# Mutations in a minibinder against a bacteriocin immunity protein

The target is a bacteriocin immunity protein.

Target sequence: MKKKLTKEWLLENIYNLILDTNTPQSERELMLKAKMALENNDYYIPVAKELVSDISHLAINRKLSSETIAFYMALQKSPQLHNKIGPNTFLFF

Starting binder: SPEEREKAALKAKLRKLIAKAEDMIEENKKIKAPKVQKAKRDLQQAIAEVKKAITQDESVEQLEMLVFPMKNIMGEFADEVEKAKAAQ

All structures and outcomes described here are predictions from a structural model, unverified by measurement.

## K20I and A53M

Carrying K20I and A53M, the binder is predicted to bind much as before. I20, in its first helix, loses the lysine's packing against target F93, and M53, in the second, finds no lasting partner. The F93 contact appears dispensable, and the starting design remains the running best.

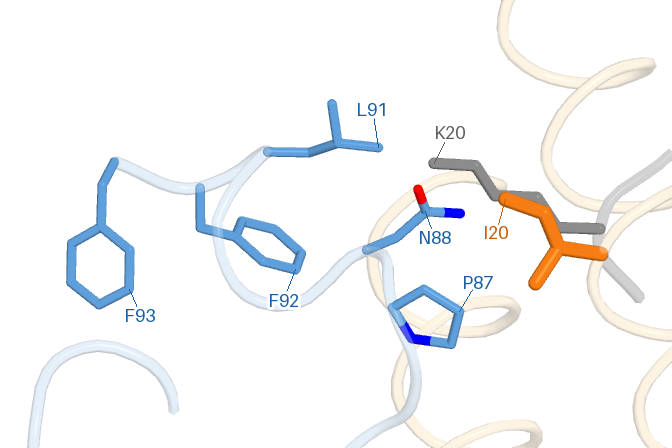
K20I near target L91, F92 and F93, with the old side chain gray, the new one orange and target residues blue. The close-ups each come from a single predicted structure, whose polar contacts are dashed; the discussion ignores those that don't recur across predictions.

## E58W and L66M

In the E58W/L66M variant, the modelled interaction is preserved. The binder's loop loses its salt bridge to target R62, while M66, in the third helix, keeps only the contact with target I60. A new hydrogen bond from binder N72 to target Y72 may compensate.

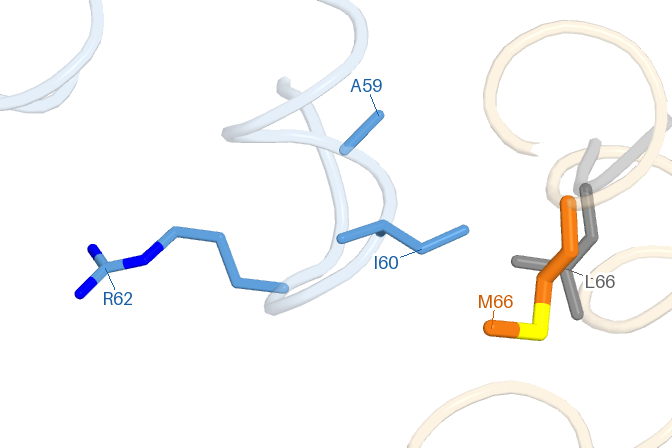
L66M beside target A59, I60 and R62.

## K20V and P69W

After K20V and P69W, the binder is expected to hold the target more loosely than the running best does. P69, in the third helix, nestles among target S56, A59, I60 and Y72. Tryptophan hydrogen-bonds to the S56 backbone but loses Y72, and the binder shifts, perhaps to accommodate the bulk. V20 meanwhile trades target F93 for L91.

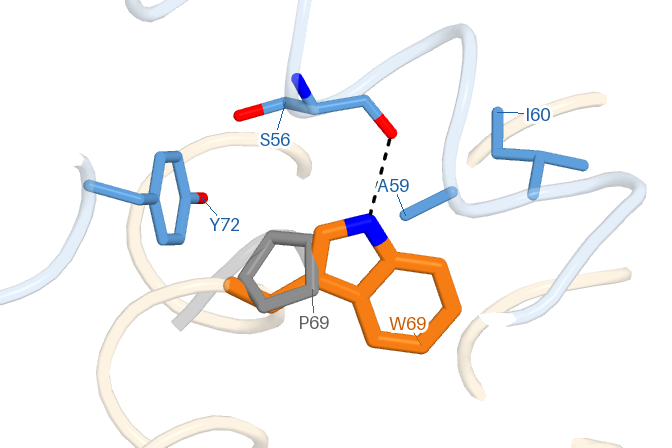
P69W among target S56, A59, I60 and Y72.

## K20L and A46Y

The K20L/A46Y mutant looks like a large step backward in predicted binding. L20 only grazes target F93. Y46, in the second helix, meets target I60 as alanine did, but binder L66 and P69 lose that residue, suggesting that the ring props the third helix away.

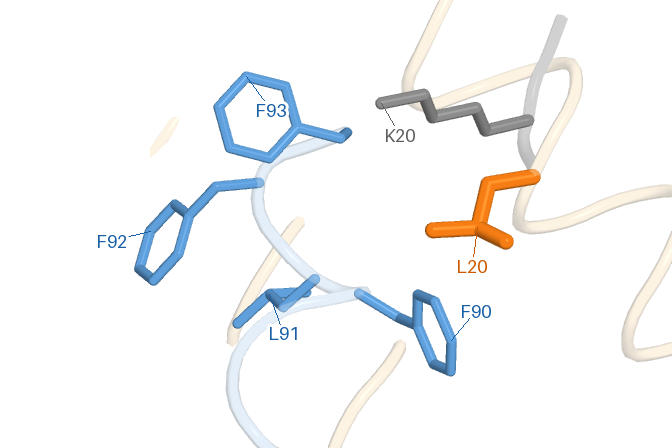
K20L near target F90, L91, F92 and F93.

## K20N and A46F

With K20N and A46F, the binder is predicted to bind far less readily. No reliable arrangement of the complex emerges, so contacts cannot explain the loss, although a ring at binder position 46 is again suspect.

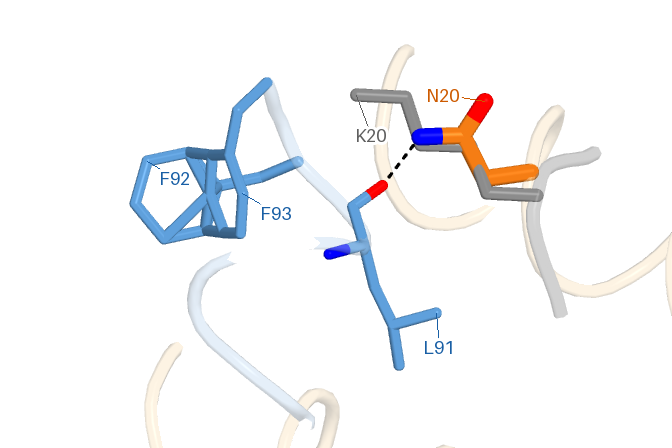
K20N with target L91, F92 and F93.

## L66F and K71R

In the L66F/K71R variant, the computed interaction is essentially unchanged. Binder F66 keeps leucine's contacts with target I60 and R62, and R71 newly reaches target F93. Target R62 gains a salt bridge with binder E49 but also approaches the positive binder K52, effects that may cancel.

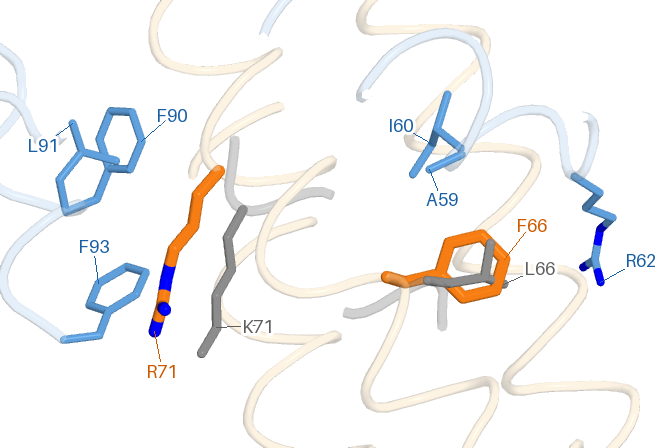
L66F and K71R with target I60, R62 and F93.

## A46K and E49F

After A46K and E49F, the modelled hold is far looser than that of the running best. Binder K46 leaves target I60 to hydrogen-bond with S53 and H57, while F49 lies against H57 and I60 and loses the backbone hydrogen bond to R62. These new contacts seem poor compensation for a displaced binder.

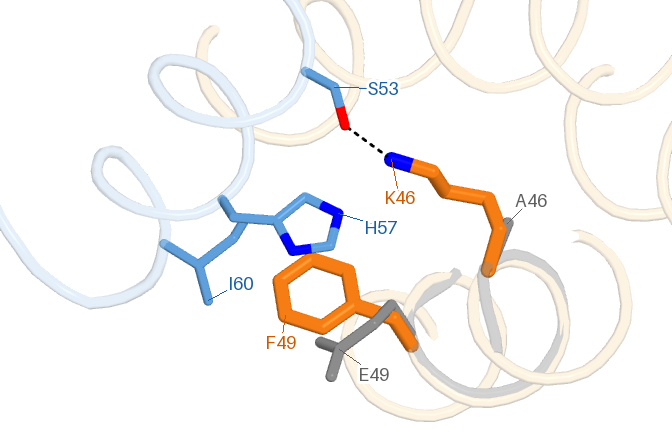
A46K and E49F near target S53, H57 and I60, with the old binder superimposed on the new pose.

## Q45E and A46L

The Q45E/A46L mutant looks like a setback in the prediction. Binder E45 loses glutamine's hydrogen bond to target N61. L46 still touches target I60, but binder L66 and P69 no longer do, as with tyrosine at position 46.

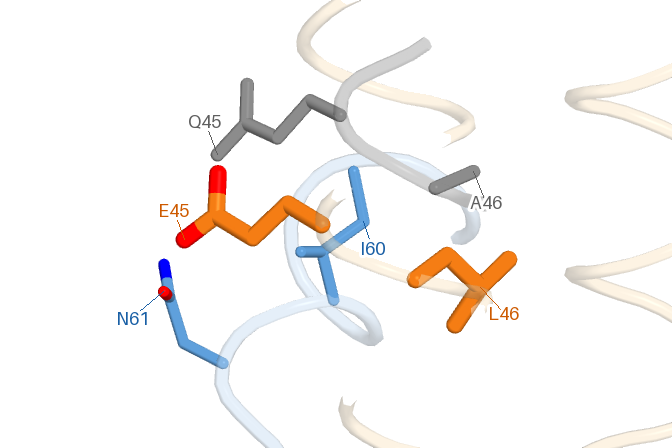
Q45E and A46L beside target I60 and N61.

## M24K and L66D

Bearing M24K and L66D, the binder is expected to bind about as before. Position 24 makes no persistent contact in either form, and D66 gives up leucine's packing against target I60 and R62. A hydrophobic residue here thus appears unnecessary.

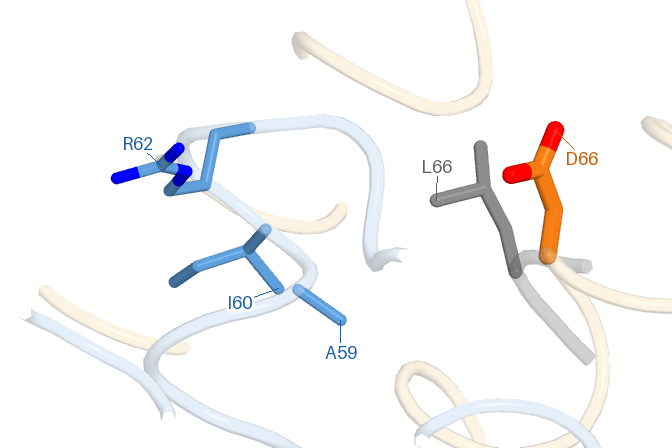
L66D near target A59, I60 and R62.

## P69K and D79E

In the P69K/D79E variant, the predicted interaction is weakened. Binder K69 hydrogen-bonds to the backbone of target S56 but abandons A59, I60 and Y72, a largely nonpolar patch that probably suits a long, charged side chain poorly. Binder position 79 only brushes the target in either form.

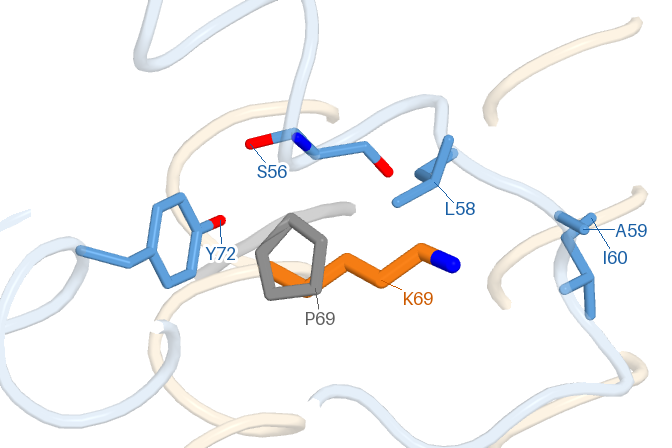
P69K among target S56, A59, I60 and Y72.

## Q45I and A46L

After Q45I and A46L, the binder is computed to hold on far more loosely than the running best does. I45 exchanges the hydrogen bond to target N61 for packing on I60, alongside L46. Binder L66 and P69 again lose I60, consistent with crowding.

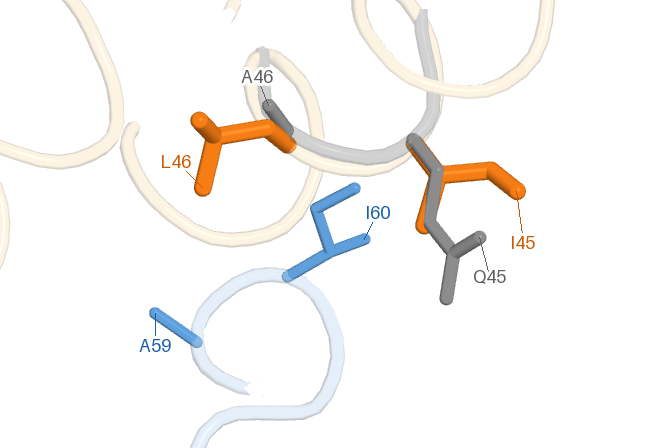
Q45I and A46L near target A59 and I60, with the old binder superimposed on the new pose.

## E49Y and A78E

The E49Y/A78E mutant looks like an improvement in predicted binding and becomes the running best. Binder Y49 lies against target I60 and N61, giving up the backbone hydrogen bond to R62, while E78 has no stable partner. The binder shifts, bringing its Q62 against target K63. The ring may cover I60 better than glutamate does, though neither mutation is tested alone.

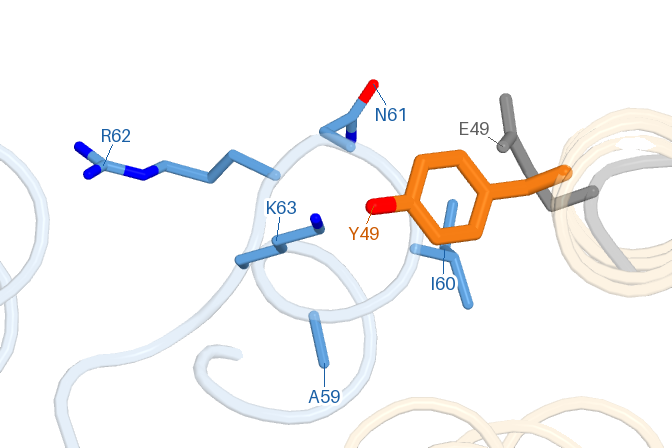
E49Y beside target I60, N61 and R62.

## D42R and L66Q

Given D42R and L66Q, the new running best is predicted to bind far less readily. Binder position 42 still rests on target H57, and position 66 still skims A59, although the pose moves. These contacts leave the loss unexplained; charge reversal beside H57 is one possible cause.

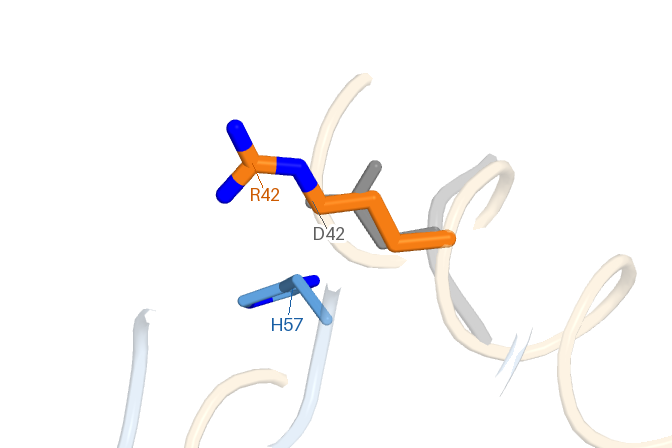
D42R beside target H57.

## A46I and F68L

In the A46I/F68L variant, the modelled interaction is greatly weakened. Binder I46 stays on target I60, while L68 keeps Y72 but exchanges Q76 for M73. The binder moves, plausibly because position 46 again lacks room for a larger residue.

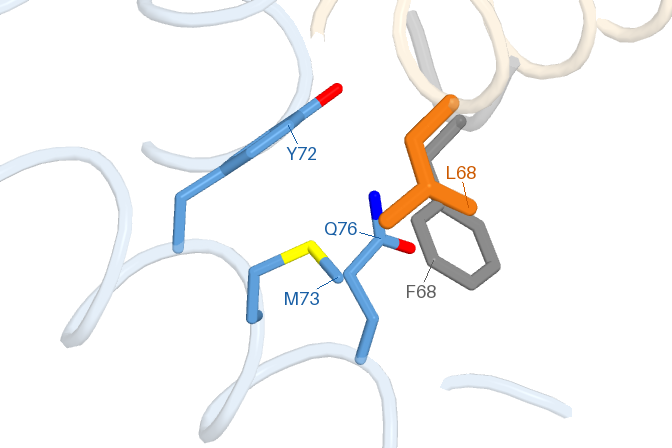
F68L near target Y72, M73 and Q76.

## Q45K and Q62D

After Q45K and Q62D, the binder is expected to hold on more tightly than the running best does, and both mutations are carried forward. K45 loses the hydrogen bond to target N61, whereas D62 adds a salt bridge to its packing against target K63. This charge pairing is a plausible source of the gain, but is not isolated.

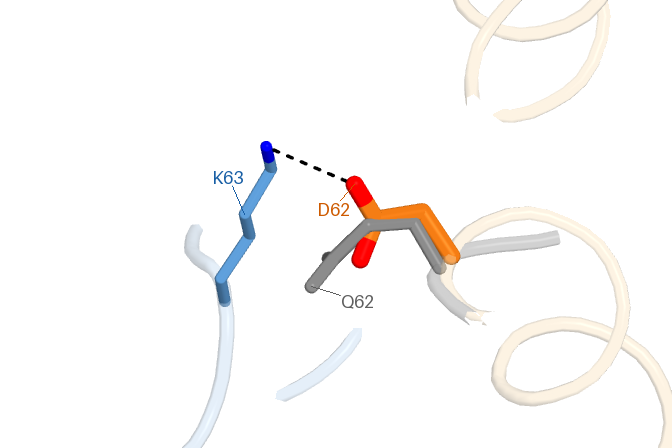
Q62D beside target K63.

## D42N and K71E

The D42N/K71E mutant looks neutral in the prediction and is not retained. Binder N42 stays against target H57, suggesting that a negative charge is not required there. E71 simply changes aromatic neighbors, from target F92 to F90.

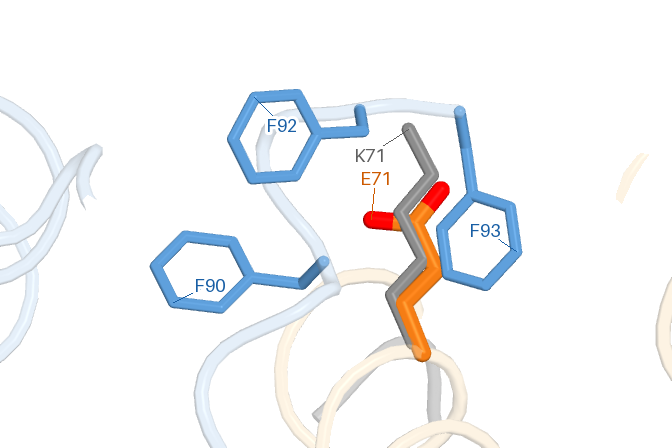
K71E near target F90, F92 and F93.

## A8K and P69V

With A8K and P69V, the binder is predicted to bind more readily and becomes the running best. K8 makes no lasting contact. V69 loses target A59 but keeps S56 and Y72, and its backbone hydrogen-bonds to Y72. Binder E61, E64 and F68 gain contacts with target I69, M73 and K77, respectively. Compact valine may seat the third helix better, although a contribution from K8 cannot be excluded.

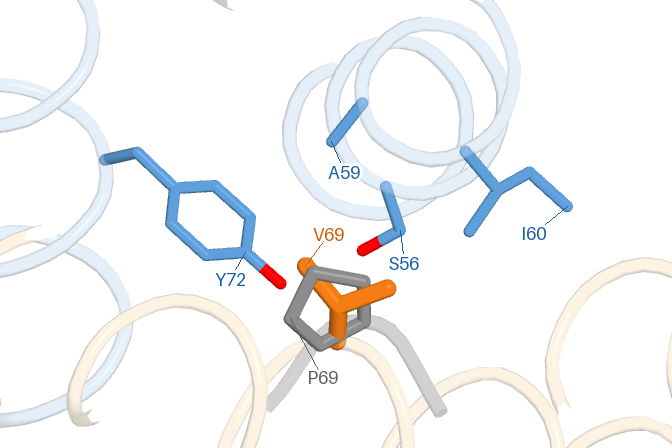
P69V among target S56, A59, I60 and Y72.

## F68A and D79E

In the F68A/D79E variant, the computed interaction is preserved, and the running best stands. Binder A68 retains target Y72 and M73 but loses Q76 and K77, and E79 loses N88. Those contacts may matter little, or a new hydrogen bond from binder N72 to target Y72 may offset them.

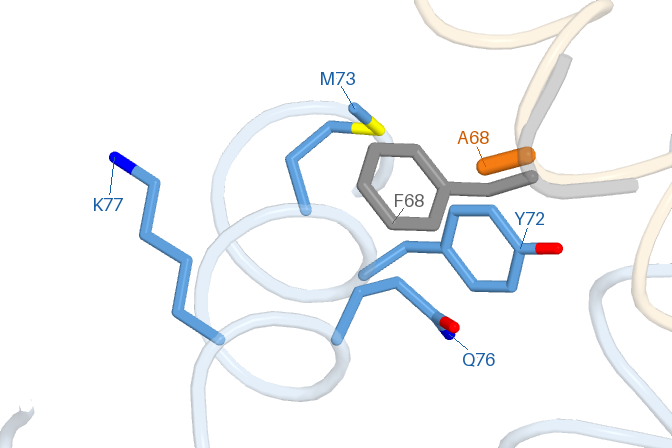
F68A near target Y72, M73, Q76 and K77.

## The final design and what the target favors

The best design combines A8K, Q45K, E49Y, Q62D, P69V and A78E, and its predicted binding is far better than that of the starting binder.

Final sequence: SPEEREKKALKAKLRKLIAKAEDMIEENKKIKAPKVQKAKRDLQKAIAYVKKAITQDESVEDLEMLVFVMKNIMGEFEDEVEKAKAAQ

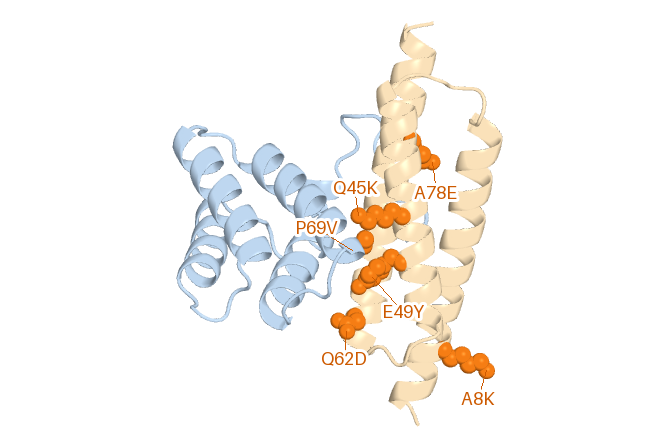
The final complex, with the target pale blue, the binder pale orange and the changed side chains as orange spheres.

The predictions favor a binder whose second and third helices enclose target I60, here through K45, A46, Y49 and I73. Position 46 is best kept small: every larger replacement, always tested with a second mutation, accompanies a loss. Tyrosine is favored at 49, and K45 recovers the hydrogen bond to target N61 in the final model.

Along the third helix, the predictions favor compact, nonpolar valine at 69 and an acidic residue at 62, facing target K63. Binder M65 lies among target A59, L64, I69, Y72 and M73, while binder E64, N72 and E76 make polar contacts with target K77, S56 and the S53/H57 pair, respectively. These four positions, like I73, are never mutated, so their importance is inferred from structure alone.

Binder positions 66, 68 and 71 appear more permissive. The changes to avoid, as far as paired mutations can show, are bulk at 46, tryptophan or lysine at 69, and possibly arginine at 42.